# A minibinder against a Sander lucioperca C-type lectin domain

The binder covered a short helix and several neighbouring loops on a C-type lectin domain-containing protein from Sander lucioperca, a surface that mixed hydrophobic side chains with exposed backbone. All structures and effects described here are unverified predictions from a structural model.

Target sequence: MLFTYTILSCFTSFCKLPLDSLFLSALLPLSLGFSRKYQYVNLLKTWKEAQSYCRENFADMATIETVEDGASVRKILLQSTYTWTWIGLYLDLRGWKWSDQSKASFRMWMSGEPNGGAGEPCAVGSVNGWNDVRCIDKRPFICSG

Starting binder, 63 residues: QFDYDEEFIKLMEQKVERMKKMRAAAKAAGEADTAEGKELEKNLKDMEKLVEIAKAQLAASQQ

A model of the two together, with the target as the first chain:
Amino acid sequence: MLFTYTILSCFTSFCKLPLDSLFLSALLPLSLGFSRKYQYVNLLKTWKEAQSYCRENFADMATIETVEDGASVRKILLQSTYTWTWIGLYLDLRGWKWSDQSKASFRMWMSGEPNGGAGEPCAVGSVNGWNDVRCIDKRPFICSG
Amino acid sequence: QFDYDEEFIKLMEQKVERMKKMRAAAKAAGEADTAEGKELEKNLKDMEKLVEIAKAQLAASQQ
Repeated sequence: MLFTYTILSCFTSFCKLPLDSLFLSALLPLSLGFSRKYQYVNLLKTWKEAQSYCRENFADMATIETVEDGASVRKILLQSTYTWTWIGLYLDLRGWKWSDQSKASFRMWMSGEPNGGAGEPCAVGSVNGWNDVRCIDKRPFICSG
Repeated sequence: QFDYDEEFIKLMEQKVERMKKMRAAAKAAGEADTAEGKELEKNLKDMEKLVEIAKAQLAASQQ
């Protein structure tokens, strides 16, 4: 399933009034009739194997485009039993990119991250934000779609 | 990037408790030394560290 958002206001919600936590900022996605759905997959796979799994069984690995997407993923991660879970972000020669080719610039890196450079070109999520790690470790993951 | 509050930290602590139960179950099943059991132990220690970081950040924001 393909999700698209058109956001004319400040992208990061950081520019919103304090009342935006009351579902006001969610009205725009509802007017479009679409939202991202995430599925936690409790299988231990490398980042590439997780990507293949998500593409075969869903749309792709998780893409997190907004604060609201981040909150949805964090809610899932609070219920999981692993600290680190693959998300669809990876580093190539031009920078950090989403597996589904989303152009979203939203990021939730933990303080001081990313810090591993080319040696850690894949991203994991936690309830505290994202970290860069080696792509070959086997971890649970989140698919989108 | 987001504020921690006492309620969120309580949820993080509940996750730690579920992970401790999983560790105990793995130990009881004789699976603590498997790759999965060792990964669970590492994840638990990392999650406990994240709780400590969140608590420190909340305390600093209240000063």

The target helix supplied R74 and L77 to Q79, while the loops supplied S80 to W84, M110, V127 and N128. The binder met them with two helices and an amino-terminal loop. Mutations always refer to the binder. Each design was built on and compared with the reference, the best design up to that point.

## The amino-terminal loop and the interface rim

R18L/E36M was predicted to bind more loosely than the starting reference. In helix 1, R18 had hydrogen-bonded to the backbone of target L78 and packed against Q79. Leucine cannot donate that bond and lay against target T81 instead, while M36 made no lasting contact. Binder K15 also lost its bond to the target's S80 side chain, suggesting a weakened polar network.

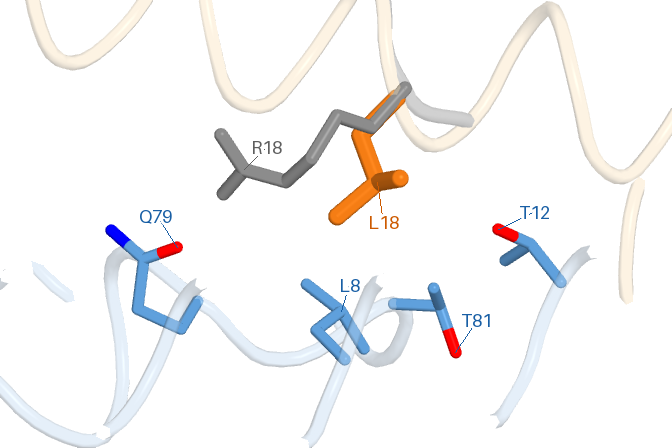
R18L near target Q79 and T81, with the old binder overlaid on the new pose, the old side chain gray, the new one orange and target residues blue. These views use one predicted model apiece and draw its polar contacts as dashes; the text goes by what most predictions agree on, which may be fewer bonds.

F2H/E36L had a predicted affinity similar to the reference's. Histidine gave up the packing of F2 against target R74, and L36 only grazed target L44 and Y82. Neither original side chain appeared essential.

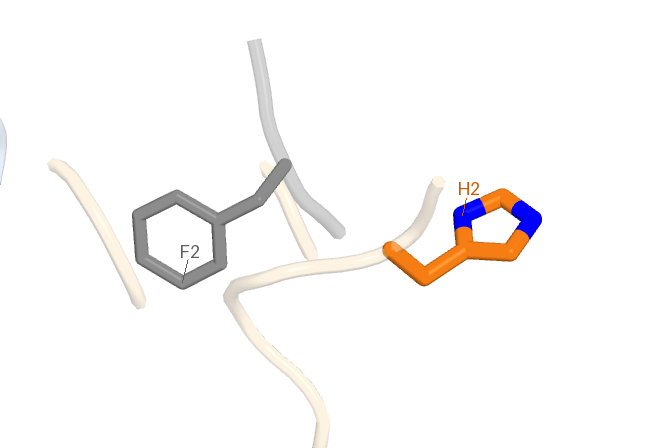
F2H, with the old binder overlaid and no target residue near enough to draw.

With F2Y/N43D, the modelled hold on the target tightened, and this design became the reference. Y2 kept the contact with target R74 and extended to M108, V127, N128 and G129, while the backbone of binder D3 gained a hydrogen bond to R74. In helix 2, D43 lost asparagine's bond to the target's W84 backbone but gained one to the T83 hydroxyl, a suitable donor for a carboxylate. Either mutation could have contributed.

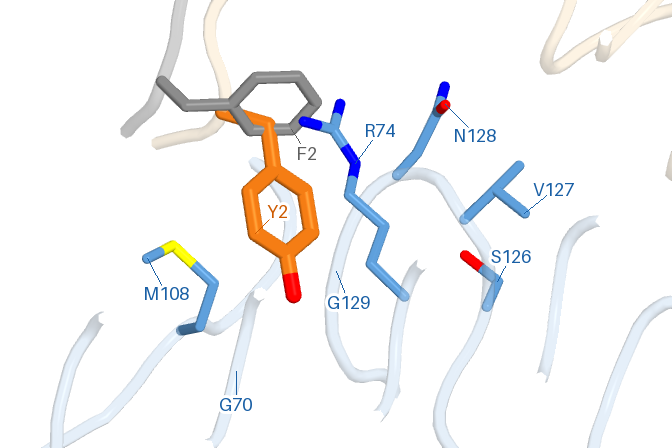
F2Y among target R74, M108, V127, N128 and G129.

Predicted binding under Y2D/M12F was severely impaired, and no reliable pose emerged. Aspartate removed the ring that had spread between target R74 and the V127 loop. Phenylalanine may also have been too rigid where M12 had rested on target V127.

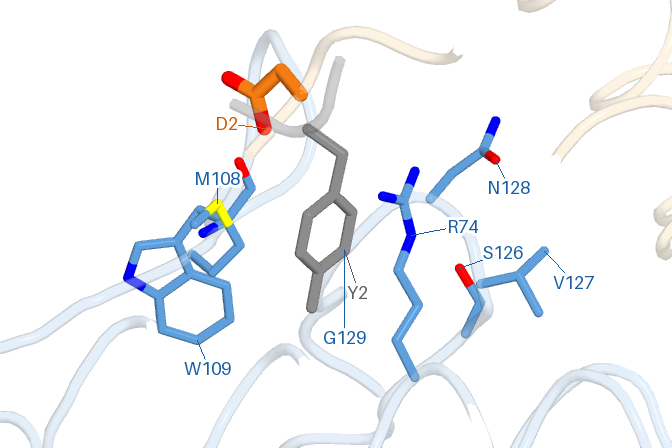
Y2D overlaid on the earlier pose, near target R74, M108 and V127.

## The helices facing the target loops

The affinity of L11F/D46V probably fell far below the reference's, and the model could not place the binder confidently. L11 had packed against target L78, where a ring might crowd the interface. D46 had hydrogen-bonded to target W84, which a valine side chain cannot do.

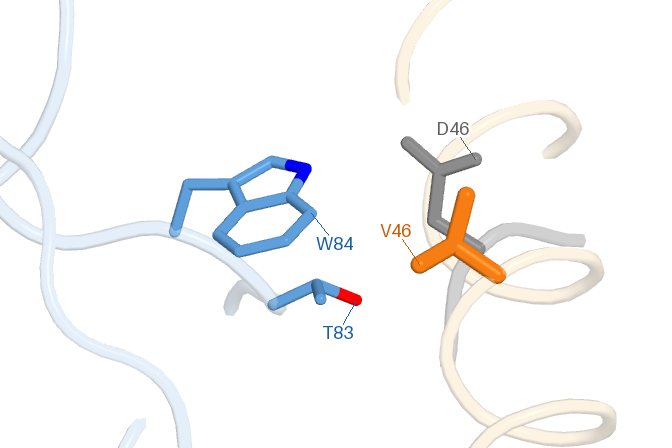
D46V beside target T83 and W84.

R18V/D43H was expected to bind much more weakly, and its pose was uncertain. Valine could not reproduce the bond from R18 to the target's L78 backbone. Histidine put a ring where the compact D43 had fitted against target Y82 and T83, possibly disturbing the hydrogen bonds there.

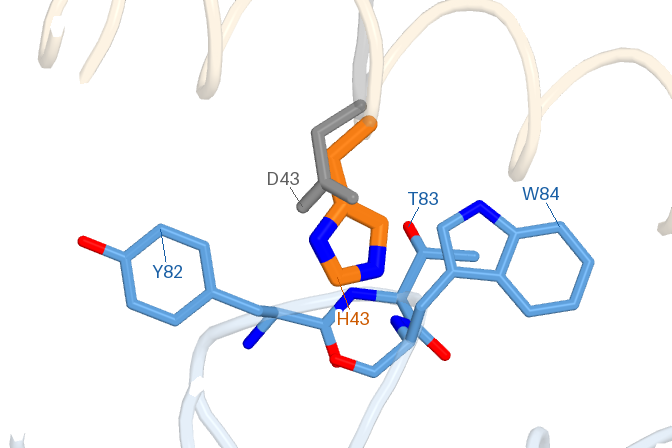
D43H overlaid on the earlier pose, beside target Y82, T83 and W84.

M19R/L50F likely made a far looser binder, with no dependable pose. M19 had only brushed target T81 and T83, but L50 had nestled among W84, M110 and N128, its backbone bonded to N128. Phenylalanine may have overfilled that site, although the new charge at position 19 could also have mattered.

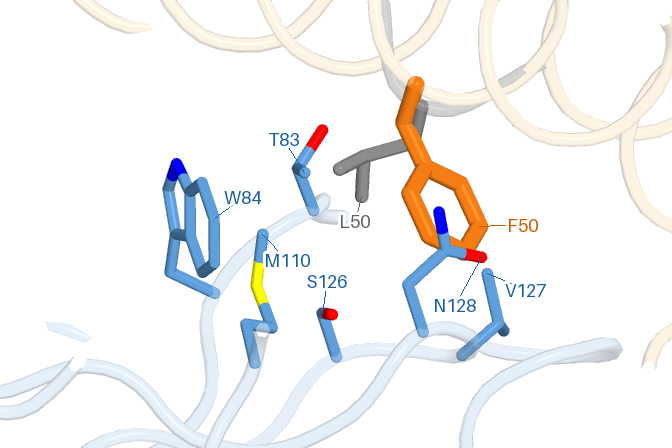
L50F overlaid on the earlier pose, among target W84, M110 and N128.

For Y4S/D46Q, computed affinity was much lower and the binding mode unresolved. Y4 had both packed against and hydrogen-bonded to target N128, which serine was probably too short to reach. Glutamine could still form hydrogen bonds, but it changed the length and charge of the residue facing target W84.

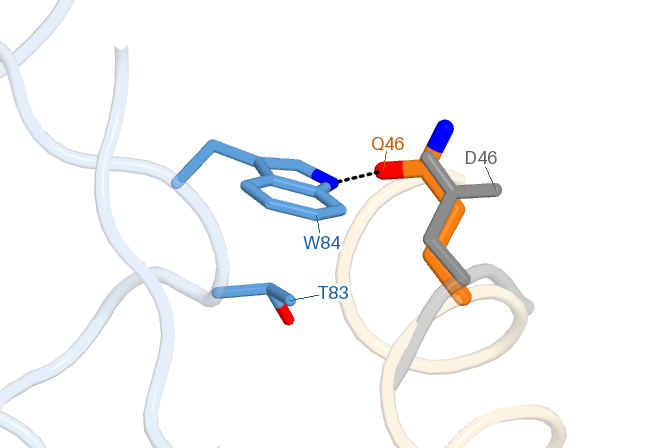
D46Q beside target T83 and W84.

With M22W/M47N, the predicted grip loosened greatly and no convincing complex formed. M22 had lain against target T81, and M47 against T83 and V127. Tryptophan added considerable bulk at the first site, while asparagine put a short polar group in place of hydrophobic packing at the second.

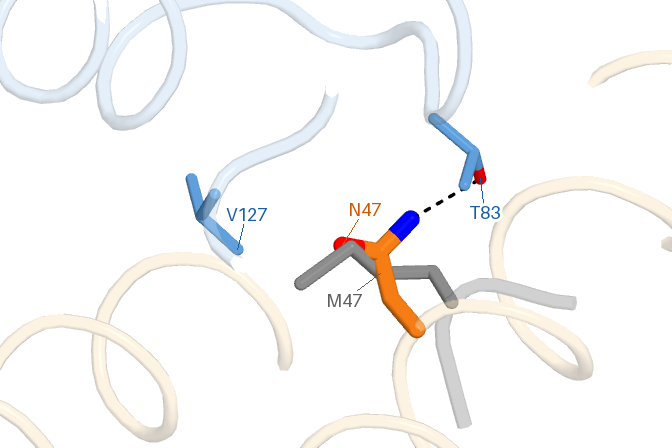
M47N beside target T83 and V127.

Modelled binding under K15R/I53V was strongly impaired, leaving the pose in doubt. K15 had hydrogen-bonded to the backbone of target L77, S80 and Y82 and to the S80 side chain. Arginine kept the charge, but its flat guanidinium may not fit acceptors gathered around a compact amine. I53 had scarcely reached target N128, making it the less likely cause.

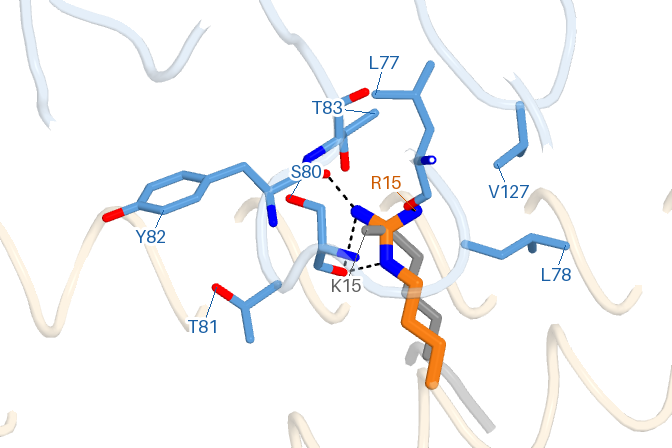
K15R near target L77, S80 and Y82.

The affinity of R18L/M47I probably sank well below the reference's, and no trustworthy pose was found. Leucine again removed the donor to the target's L78 backbone. Isoleucine stayed hydrophobic, but its shorter, branched shape may not have spanned target T83 and V127 as methionine had.

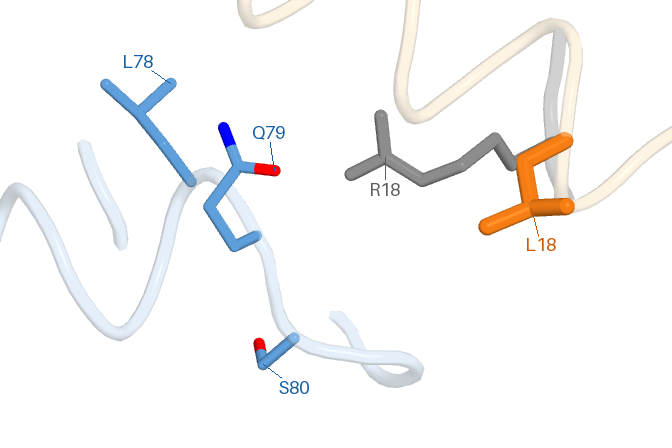
R18L overlaid on the earlier pose, near target L78, Q79 and S80.

Y4E/R18D was expected to bind far more weakly. Neither acidic residue kept a stable contact, so the interactions with target N128 and L78 disappeared. A carboxylate cannot donate to a backbone carbonyl as arginine does. Binder D3 also lost its bond to target R74, and K15 its bond to the S80 side chain.

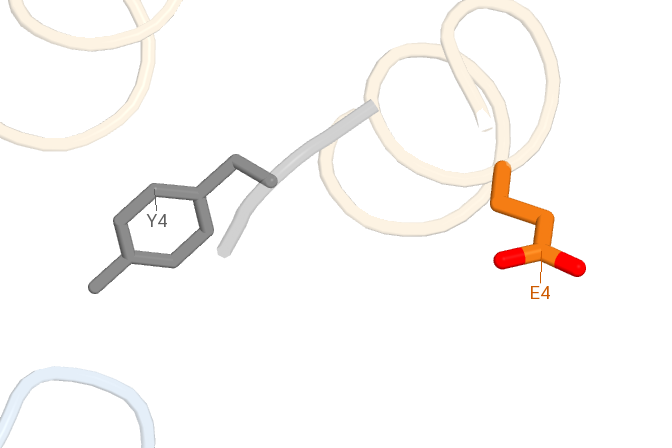
Y4E, with the old binder overlaid and no target residue near enough to draw.

M12F/L50M likely produced a much looser binder, which the model could not dock with confidence. The original residues had packed on target V127 and against W84, M110 and N128, respectively. Both replacements were hydrophobic, suggesting that shape mattered at one or both sites.

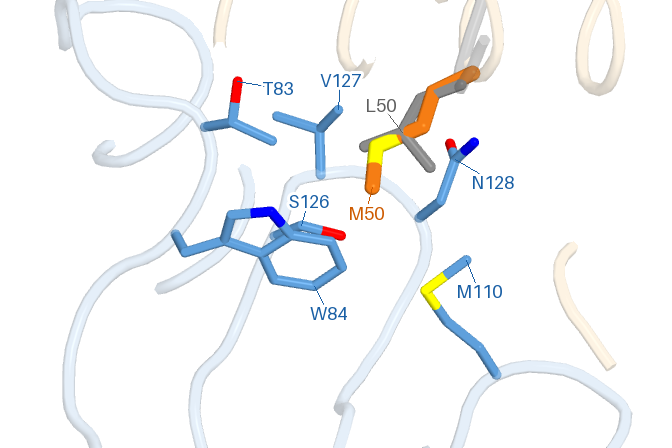
L50M among target W84, M110 and N128.

## The target helix and the loop from S80 to W84

F8M/D46E had a far lower predicted affinity. M8 packed against target R74 and L78 as phenylalanine had, and E46 kept the hydrogen bond to target W84 while losing the packing against it. These small contact changes did not explain so large a drop.

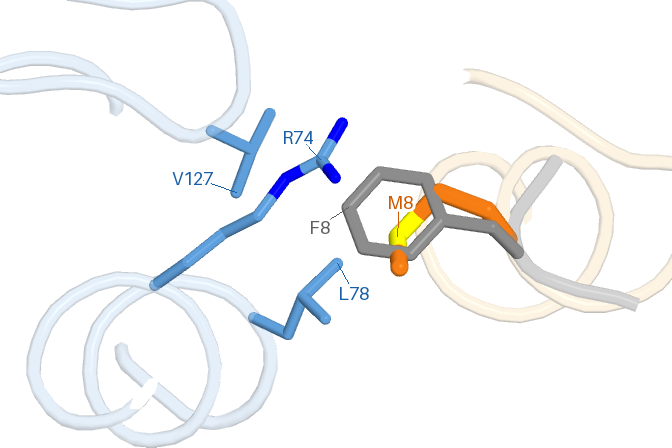
F8M near target R74, L78 and V127.

With F8I/M22Q, the modelled hold tightened, and both mutations were carried into a new reference. I8 made only slight contact with target R74 and L78, whereas Q22 exchanged packing on target T81 for a hydrogen bond to Y82. Binder R18 gained a bond to the target's Q79 backbone, and binder M19 packed on T81. Better polar pairing along this loop may have helped, but the mutations were not tested separately.

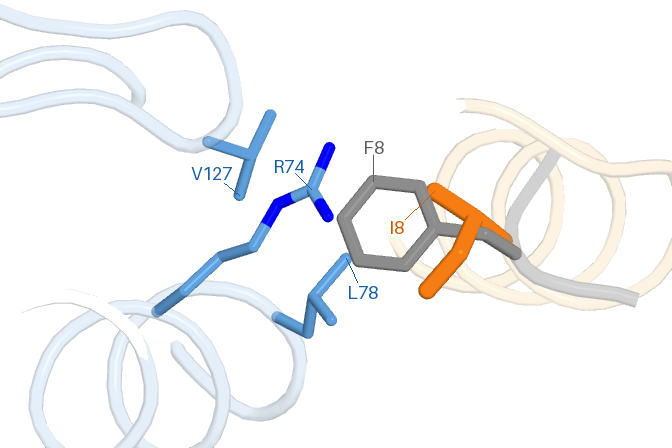
F8I near target R74, L78 and V127.

Predicted binding under L40A/L50H was impaired. Alanine lost a marginal contact with target Y82. H50 retained leucine's contacts with target W84, M110 and N128, including the backbone bond, and binder Q22 gained packing on target T81. The contacts offered little explanation, though a polar ring may suit this largely hydrophobic site less well.

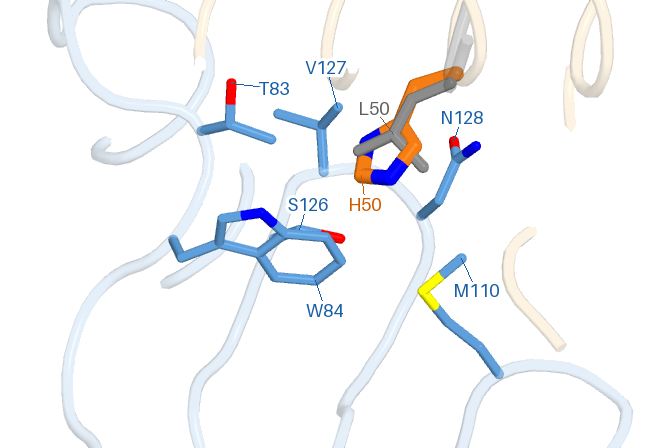
L50H among target W84, M110 and N128.

The affinity of D43E/L50E probably dropped far below the reference's, and the binder shifted. E43 lost the hydrogen bonds to target T83, while E50 left the W84 site for a salt bridge with target R74. Binder Y2 lost its packing on target M108 and V127 and a bond to the G70 backbone. New contacts, including a salt bridge from binder E7 to target K75, apparently did not compensate.

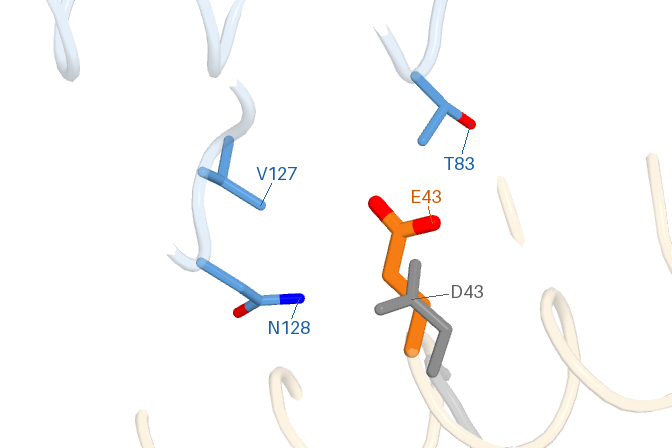
D43E near target T83, V127 and N128, with the old binder overlaid.

K15L/Q22L was expected to bind much more weakly and gave no reliable pose. Neither leucine side chain could form hydrogen bonds, so the links from K15 to target L77, S80 and Y82, and from Q22 to Y82, had no substitute.

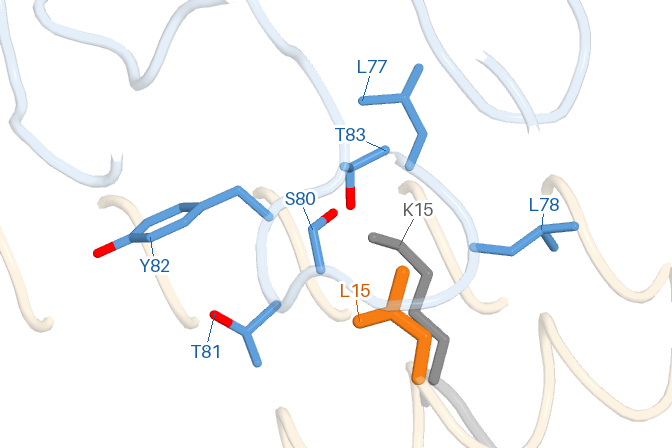
K15L overlaid on the earlier pose, near target L77, S80 and Y82.

Q22D/D43G likely bound about as tightly as the reference, which was retained. D22 lost the bond to target Y82, and binder R18 lost contacts with target Q79 and S80. G43 kept only the backbone bond to target T83. Binder E39, however, gained packing on target Y82 and a salt bridge to R139, possibly offsetting these losses.

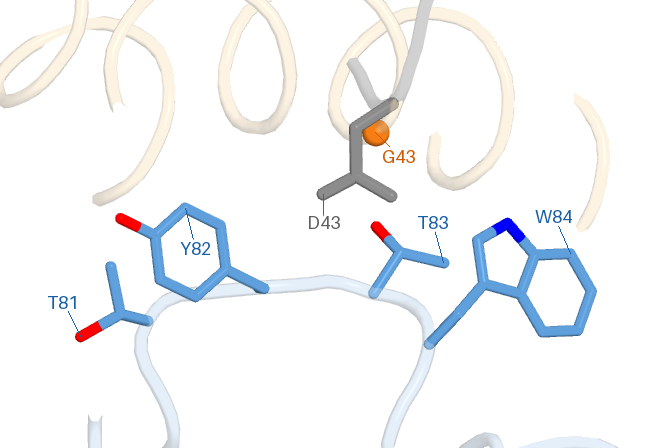
D43G beside target Y82, T83 and W84.

## The interface as a whole

The best design carried F2Y/F8I/M22Q/N43D. It was predicted to bind far better than the starting binder, with a confidently modelled interface.

Final binder: QYDYDEEIIKLMEQKVERMKKQRAAAKAAGEADTAEGKELEKDLKDMEKLVEIAKAQLAASQQ

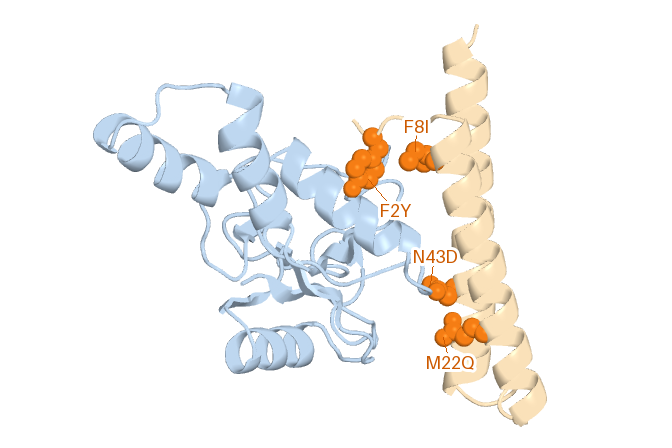
The final complex, with the target pale blue, the binder pale orange and the mutated side chains as orange spheres.

Because mutations came in pairs, the preferences at individual positions remained inferences. In helix 1, the predictions favored hydrogen-bond donors facing the target backbone from L77 to Y82, specifically lysine at binder position 15 and arginine at 18. They also favored tyrosine at 2, reaching from target R74 to G129, and at 4, against target N128. Hydrophobic packing came from binder L11 on target L78, M12 and M47 on V127, and L50 against W84 and M110. Aspartate at 46 was the preferred partner for target W84.

Other positions appeared more adaptable. Isoleucine at 8 and glutamine at 22 were favored together. Position 43 suited a small residue, with aspartate bonding to target T83 and glycine tolerated, whereas histidine and glutamate appeared only in much poorer designs.

The predictions argued against removing the donors at 15 and 18, placing acids at 2 or 4, adding aromatic bulk at 11 or 12, or replacing D46, M47 or L50. Even conservative substitutions accompanied large predicted losses, suggesting that this surface required the right length and shape as well as the right chemistry.